# Designing a minibinder against a DUF4468 domain-containing protein

Target sequence: MKKLLLFLTLSTIFVNAQSFKLSPDGIINEKDTAKNYIVLDFADKSQAELFKATRMYLQKQFNSPDNVISIVDNDQIVVNAVAKYAVSNLDYTYQDIYTFKDGKIKYQPTIKYLQTNSNYSSSKLPYRGFDGIYNDNGQLNRENLKEPLEKYLNSKLTQIKTGIQKELTDNNF

Starting minibinder: LSNLPLEYDPDMTNEEALESIRIAADLAAQGDEEAEEALEDLVQAFSQALGGNLTPDQVAFISEQFAKVEAWRESQ

This is the structural model for those sequences.
């Protein structure tokens, strides 16, 4: 019986306190609210090693990786995808951008919209605007979504850190 | 009291997690408000564990569980 990998890989890697939170203008870095990204540090790894490990990790995460993964030169990967049932009965439609330098990965998530899963309708819920997570005035409109979405984003951040580190160690047994 | 897994356990198999989702939905479809909250939490944890990449069969199964709760709500 296969256990979830997240449990086994969390114990050794994550000591930094960086996290995401929602703001009226998008996902932001909780420790530096001027930034919409987090930098992951990988000492003694080249840009090429990080690019390859991240590409290998991402290709394993999707049923049809060629449909969701785009590579911009050897220094950037863009993911445009949908996470099914990520928040309650809603799908999470997103873009993630990975930018690589020696020793570093810049990870920038963006929420495009949430979408209902209903046989009767498939309504898109915008991030900001009329009937959005935030209204046009920047006030939180859908109060029940903030905490669950922040939990999802930060759990995903942990999975990404762990998954890339696993590919760097080339230990898939 | 209750042997039902009302929380996601990372040691669960996919089959065990989906069974917990089914149990929570069945209880929610009887009007149990705690089970409805548990259903939502279990589904989110299951989806997060799979990176949001559910198979069509998993999507269909979860859709059926939410539909059971909605059908009960409409019958009240």

All structures and outcomes here come from computational prediction, not from measurement.

## Step 1: V43M+Q48H

Both substitutions fall in the binder's second helix. Val43 rests against the target's Tyr85, while Gln48 lies across the target's Tyr152, Ser155 and Gln159.

The variant comes out far behind the starting design in the prediction. It has no reliable placement on the target, so new contacts cannot be read. The longer methionine may crowd Tyr85, or the histidine ring may fit poorly where a flexible amide lay. The starting design remains the baseline.

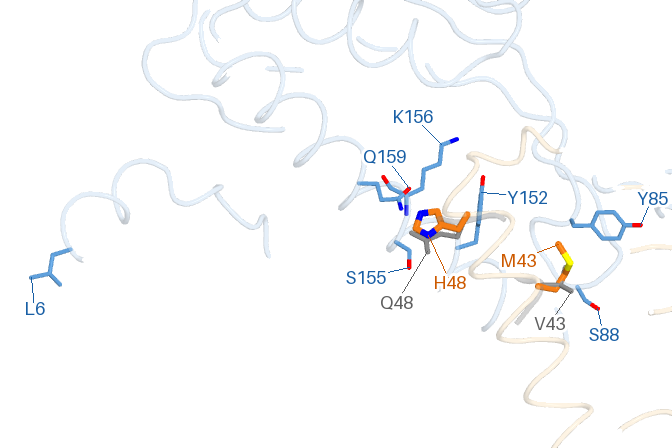
V43M and Q48H near the target's Tyr85, Tyr152, Ser155 and Gln159, with old side chains in gray, new ones in orange and target residues in blue. Only one of the repeated predictions is pictured each time, with dashes for its possible hydrogen bonds; the description keeps to bonds found in a majority of the models.

## Step 2: D11E

Asp11 sits in a binder loop and makes no persistent contact with the target.

The prediction puts this variant about level with the baseline, which is kept. Glu11 finds no lasting partner either, and lengthening a side chain by one methylene while keeping its charge probably matters little outside the interface.

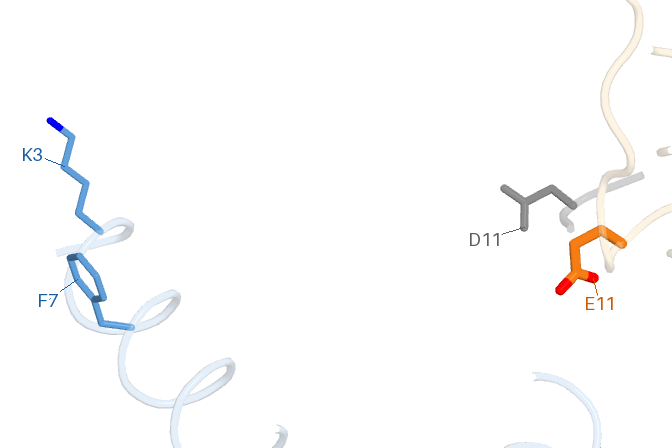
D11E, shown with the target's Lys3 and Phe7.

## Step 3: E40K+F66I

Glu40, in the binder's second helix, leans on the target's Ser88. Phe66, in the third helix, spreads over the target's Tyr85, Ser88 and Asn89.

This pair comes out behind in the prediction and is dropped. Its position on the target is uncertain. Reversing a charge and trading a broad ring for a smaller, branched side chain both alter the surface facing Ser88, and either could be responsible.

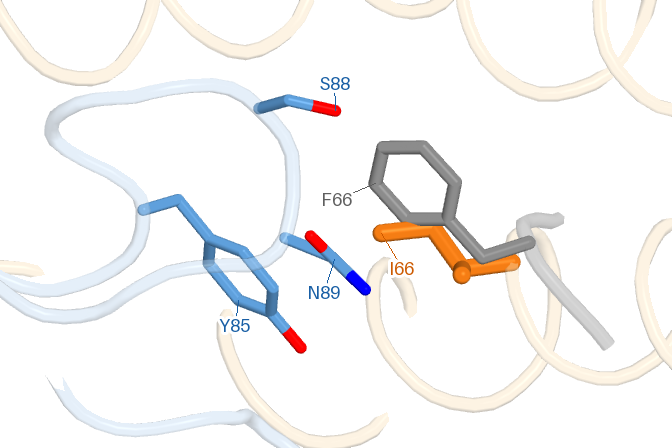
F66I beside the target's Tyr85, Ser88 and Asn89.

## Step 4: I62D+F66L

The binder's Ile62 and Phe66 lie one turn apart on the third helix. Both press on the target's Tyr85, with Phe66 also reaching Ser88 and Asn89.

In the prediction the variant falls far behind, with no dependable docked arrangement, and the baseline stands. A plausible reading is that Tyr85 loses nonpolar cover twice over: leucine offers less surface than phenylalanine, and aspartate brings a charge that is costly to bury.

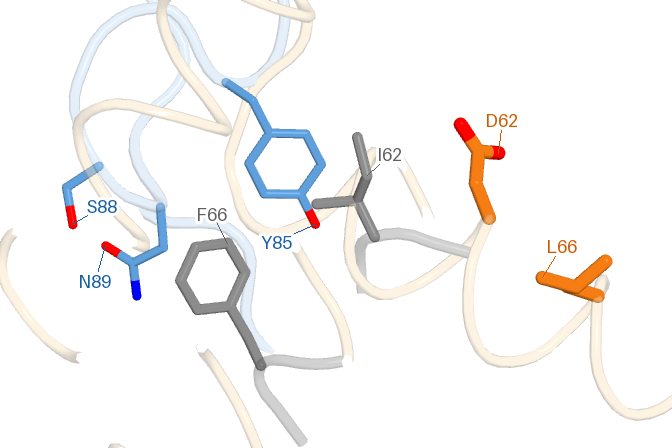
I62D and F66L near the target's Tyr85, Ser88 and Asn89, with the variant overlaid on the earlier design's pose.

## Step 5: V43I+G52F

Val43 is one of the binder's contacts with the target's Tyr85. Gly52, in the loop after the second helix, makes a main-chain to main-chain hydrogen bond with the target's Lys84.

The two together come out far behind in the prediction, and neither is kept. No trustworthy complex emerges. Glycine permits close backbone approach and unusual turn geometry, which phenylalanine could spoil, though the added bulk at 43 may also contribute.

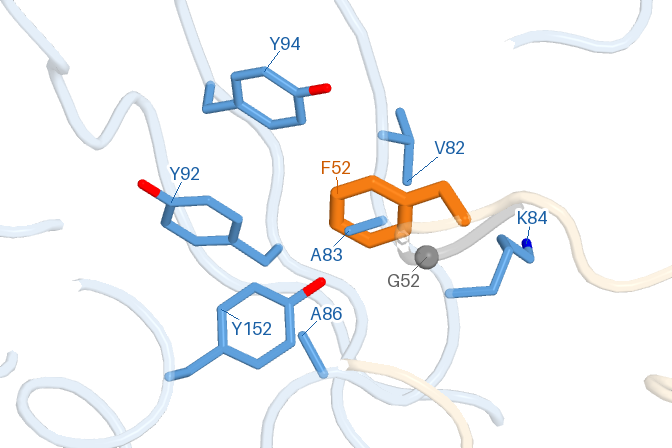
G52F near the target's Ala83, Lys84, Ala86 and Tyr152, with the variant overlaid on the earlier design's pose.

## Step 6: S63F

Ser63, on the binder's third helix, only grazes the target's Tyr85.

With phenylalanine here, the design comes out behind in the prediction, so serine stays. The model cannot place this variant with confidence, leaving no contacts to explain the setback. It shows only that the ring does not help in this sequence.

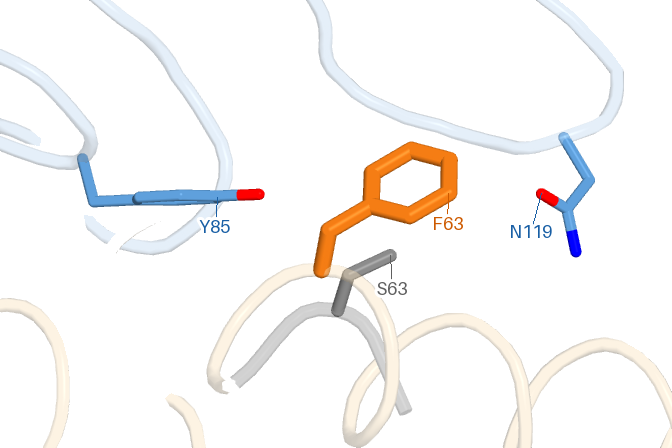
S63F with the target's Tyr85 and Asn119.

## Step 7: A49Y+I62F

Two aromatic rings enter the binder. Ala49, in the second helix, just brushes the target's Gln159, and Ile62 sits against the target's Tyr85.

The prediction leaves this variant behind the baseline, without a well-defined binding mode, and it is set aside. Phenylalanine keeps position 62 hydrophobic but may be the wrong shape for the space beside Tyr85. The tyrosine's share of the effect is unknown.

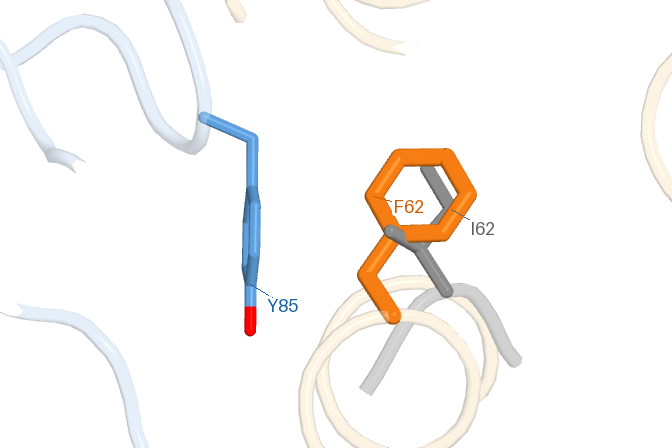
I62F next to the target's Tyr85.

## Step 8: E40R+G52Q

The binder's Glu40 contacts the target's Ser88, and its Gly52 pairs backbone to backbone with the target's Lys84.

This combination comes out far behind in the prediction and is discarded. Its docking is again unresolved. Making position 40 positive and giving position 52 a side chain have now each featured in two setbacks, which casts suspicion on both, but neither has been tested alone.

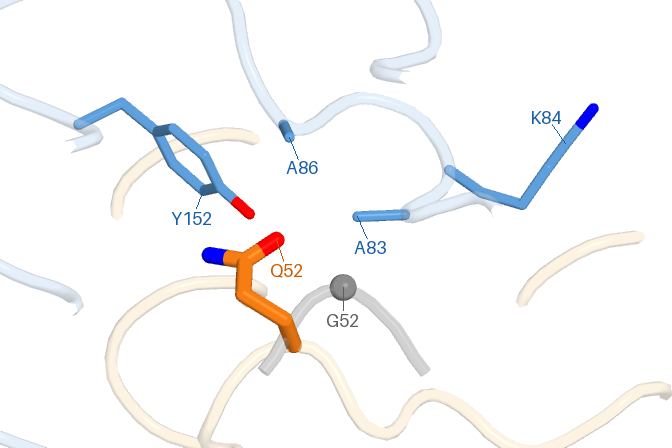
G52Q among the target's Ala83, Lys84, Ala86 and Tyr152.

## Step 9: T13I+Q44D

Thr13 is a binder loop residue with no consistent target contact. Gln44, in the second helix, hydrogen-bonds to the backbone of the target's Ala86 and Pro148 and lies against Tyr152.

Far behind is where the prediction puts this variant, so the baseline is unchanged. There is no credible pose to inspect, but Q44D is the likelier cause. Glutamine's amide can donate hydrogen bonds to backbone carbonyls, whereas aspartate is shorter and normally only accepts them.

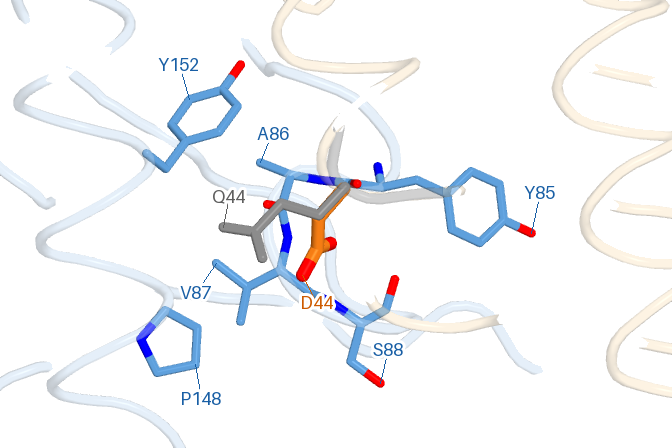
Q44D near the target's Ala86, Pro148 and Tyr152, with the variant overlaid on the earlier design's pose.

## Step 10: N14D+V59D

Asn14, in the binder's first helix, has no regular contact with the target. Val59, in the third helix, nestles against the target's Tyr85.

The variant comes out far ahead in the prediction and becomes the baseline, carrying both substitutions forward. Asp14 still has no stable target partner. Asp59 keeps the packing on Tyr85, hydrogen-bonds to it through both side chain and backbone, and forms a salt bridge with the target's Lys84.

Position 59 probably drives the gain, although the pair is not separated. A short carboxylate suits a spot where a lysine's positive charge and a tyrosine's hydroxyl are both within reach.

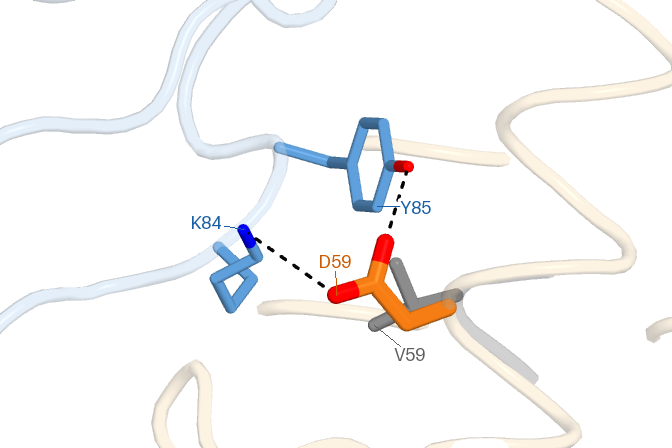
V59D beside the target's Lys84 and Tyr85.

## Step 11: S63F

The substitution from step 6 returns on the new baseline, where the backbone of the binder's Ser63 hydrogen-bonds to the target's Tyr85.

This time it comes out far ahead in the prediction, and Phe63 joins the baseline. The backbone bond survives, while the ring settles on the target's loop of Asn117, Ser118 and Asn119. Elsewhere, the binder's Ser47 gains a hydrogen bond to the target's Tyr152, and its Glu70 now packs against Ser118. A salt bridge between the binder's Asp41 and the target's Lys151 disappears.

Only N14D+V59D distinguishes the two attempts. Perhaps Asp59 anchors the third helix so that the ring can reach a second target loop. The value of a substitution can depend on the sequence around it.

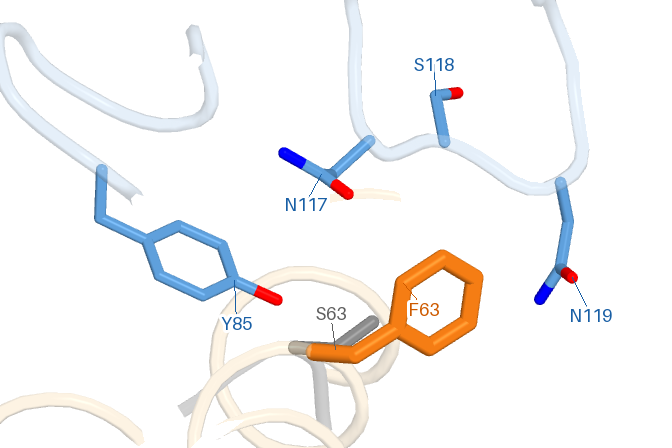
S63F with the target's Tyr85, Asn117, Ser118 and Asn119.

## Step 12: A71M+E74Q

Farther along the binder's third helix, Ala71 makes glancing contact with the target's Tyr120, and Glu74 rests on that same residue.

The prediction has this pair coming out behind, and the baseline holds. Met71 remains a marginal contact despite its length, and Gln74 packs much as glutamate does. Losing the negative charge could matter, but the contacts do not explain the decline.

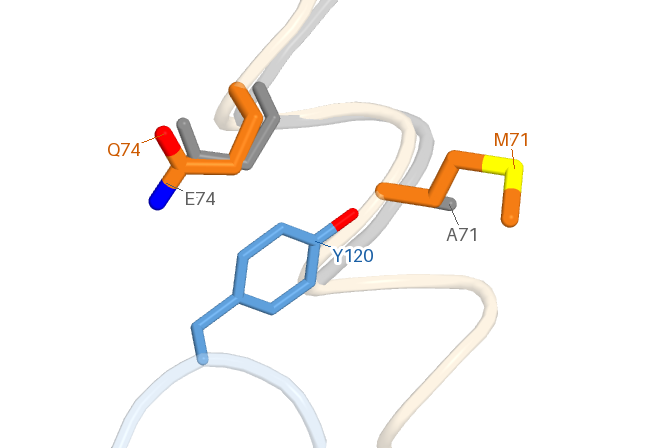
A71M and E74Q near the target's Tyr120.

## Step 13: D59E

The binder's Asp59 packs on the target's Lys84 and Tyr85, forming a salt bridge to the first and hydrogen bonds to the second.

Glutamate comes out behind in the prediction, so aspartate is retained. Glu59 preserves the salt bridge and packing with Lys84 but loses its contacts with Tyr85, and the binder's Leu54 also stops packing on that tyrosine. Charge alone appears insufficient: aspartate's shorter reach seems to let it serve both target residues at once.

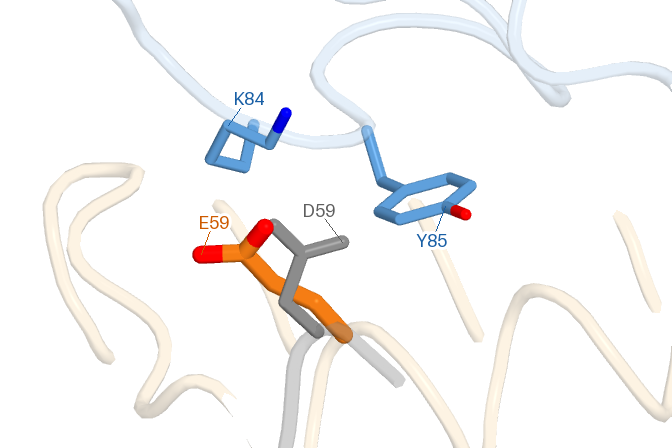
D59E with the target's Lys84 and Tyr85.

## Step 14: V43T+E70W

The binder's Val43 lies against the target's Tyr85. Glu70, on the third helix, hydrogen-bonds to the target's Ser118 and packs on both Ser118 and Tyr120.

These changes land far behind in the prediction and are not adopted. Thr43 still meets Tyr85, but Trp70 keeps only the packing on Ser118. The binder's Glu74 loses Tyr120 and its Ser47 loses the bond to Tyr152, while the salt bridge from its Asp41 to Lys151 returns.

The bulky indole may disrupt the fit along Ser118 and Tyr120. Threonine could also be costly, since it puts a hydroxyl in place of a methyl group near Tyr85.

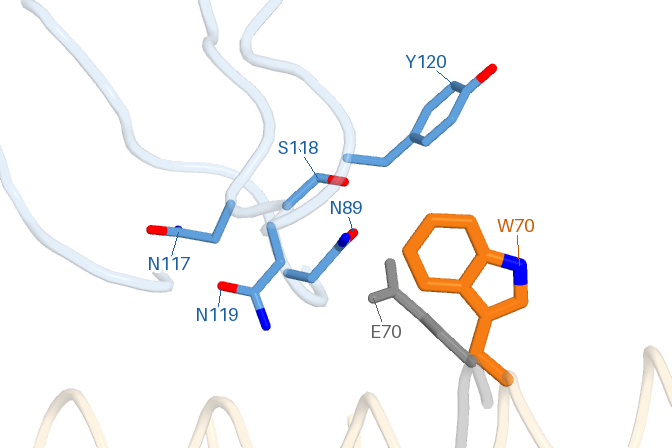
E70W near the target's Asn117, Ser118, Asn119 and Tyr120.

## Step 15: L54F+A67I

Leu54, in the loop between the binder's second and third helices, packs on the target's Lys84 and Tyr85 and makes a backbone hydrogen bond to the target's Asn63. Ala67, in the third helix, lightly touches the target's Asn119.

The prediction places the variant far behind the baseline, which stays. Phe54 keeps the packing but loses the hydrogen bond, and Ile67 has no sustained target contact. Also gone are three binder-to-target contacts: Ser47 to Tyr152, Asn53 to Phe62 and Glu70 to Ser118.

Such scattered losses suggest that added bulk at one or both sites shifts the binder. The bridge from the binder's Asp41 to the target's Lys151 reappears, again without making up the difference.

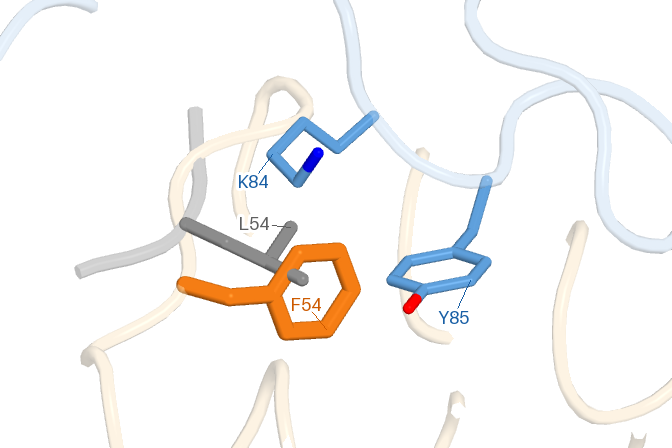
L54F against the target's Lys84 and Tyr85.

## Step 16: V43I

Part of a pair in step 5, this substitution now stands alone. It adds one carbon to the binder's Val43, which contacts the target's Tyr85.

Isoleucine comes out behind in the prediction, and valine stays. Ile43 still packs on Tyr85, and the binder's Ser47 even gains packing and a backbone hydrogen bond with the target's Tyr152. The contacts thus offer no clear explanation, although a snug site that suits valine's size and nonpolar character would fit all the variants tried here.

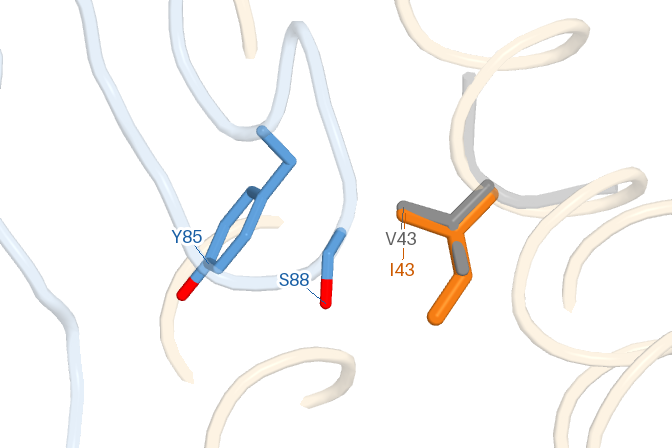
V43I beside the target's Tyr85 and Ser88.

## The resulting design

The best design is the one from step 11, carrying N14D+V59D+S63F. It comes out far ahead of the starting design in the prediction, with a confidently modelled interface.

Final sequence: LSNLPLEYDPDMTDEEALESIRIAADLAAQGDEEAEEALEDLVQAFSQALGGNLTPDQDAFIFEQFAKVEAWRESQ

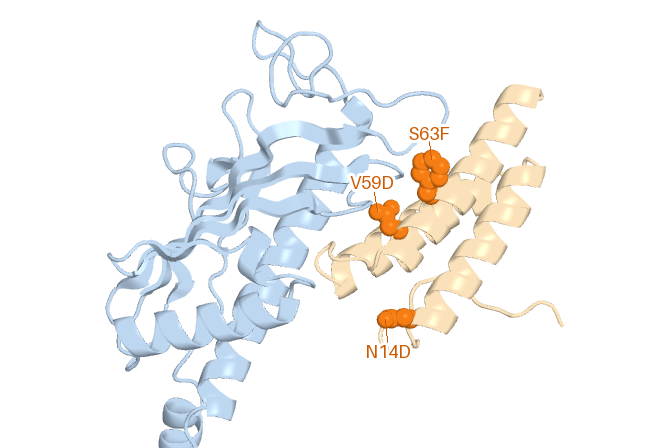
The whole final complex, with the target in pale blue, the binder in pale orange and the side chains that differ from the start as orange spheres.

## What this target wants from a binder

The predictions favor a binder built around the target's Lys84 and Tyr85. The binder's Val43, Leu54, Ile62 and Phe66 give the tyrosine nonpolar company, while Asp59 supplies a carboxylate of the right length to engage both residues. With Asp14 and Asp59 present, phenylalanine at 63 is favored and extends the interface to the target's Asn117 through Asn119. The binder's Glu70 and Glu74 continue it along Ser118 and Tyr120.

On the second helix, the modelled interface relies on polar side chains: Glu40 for the target's Ser88, Gln44 for the backbone of Ala86 and Pro148, Ser47 for the Lys84 backbone and Tyr152, and Gln48 for Tyr152, Ser155 and Gln159. In the binder's adjoining loop, Gly52 pairs with the backbone of Lys84, and Asn53 meets the target's Gln61 and Phe62.

The clearest things to avoid, each predicted from a single substitution, are lengthening the binder's Asp59 to glutamate and enlarging Val43 to isoleucine. Paired substitutions argue more tentatively against a positive charge at 40, aspartate at 44 or 62, a side chain at 52, a smaller aliphatic residue at 66, and bulky rings replacing Leu54, Ile62 or Glu70.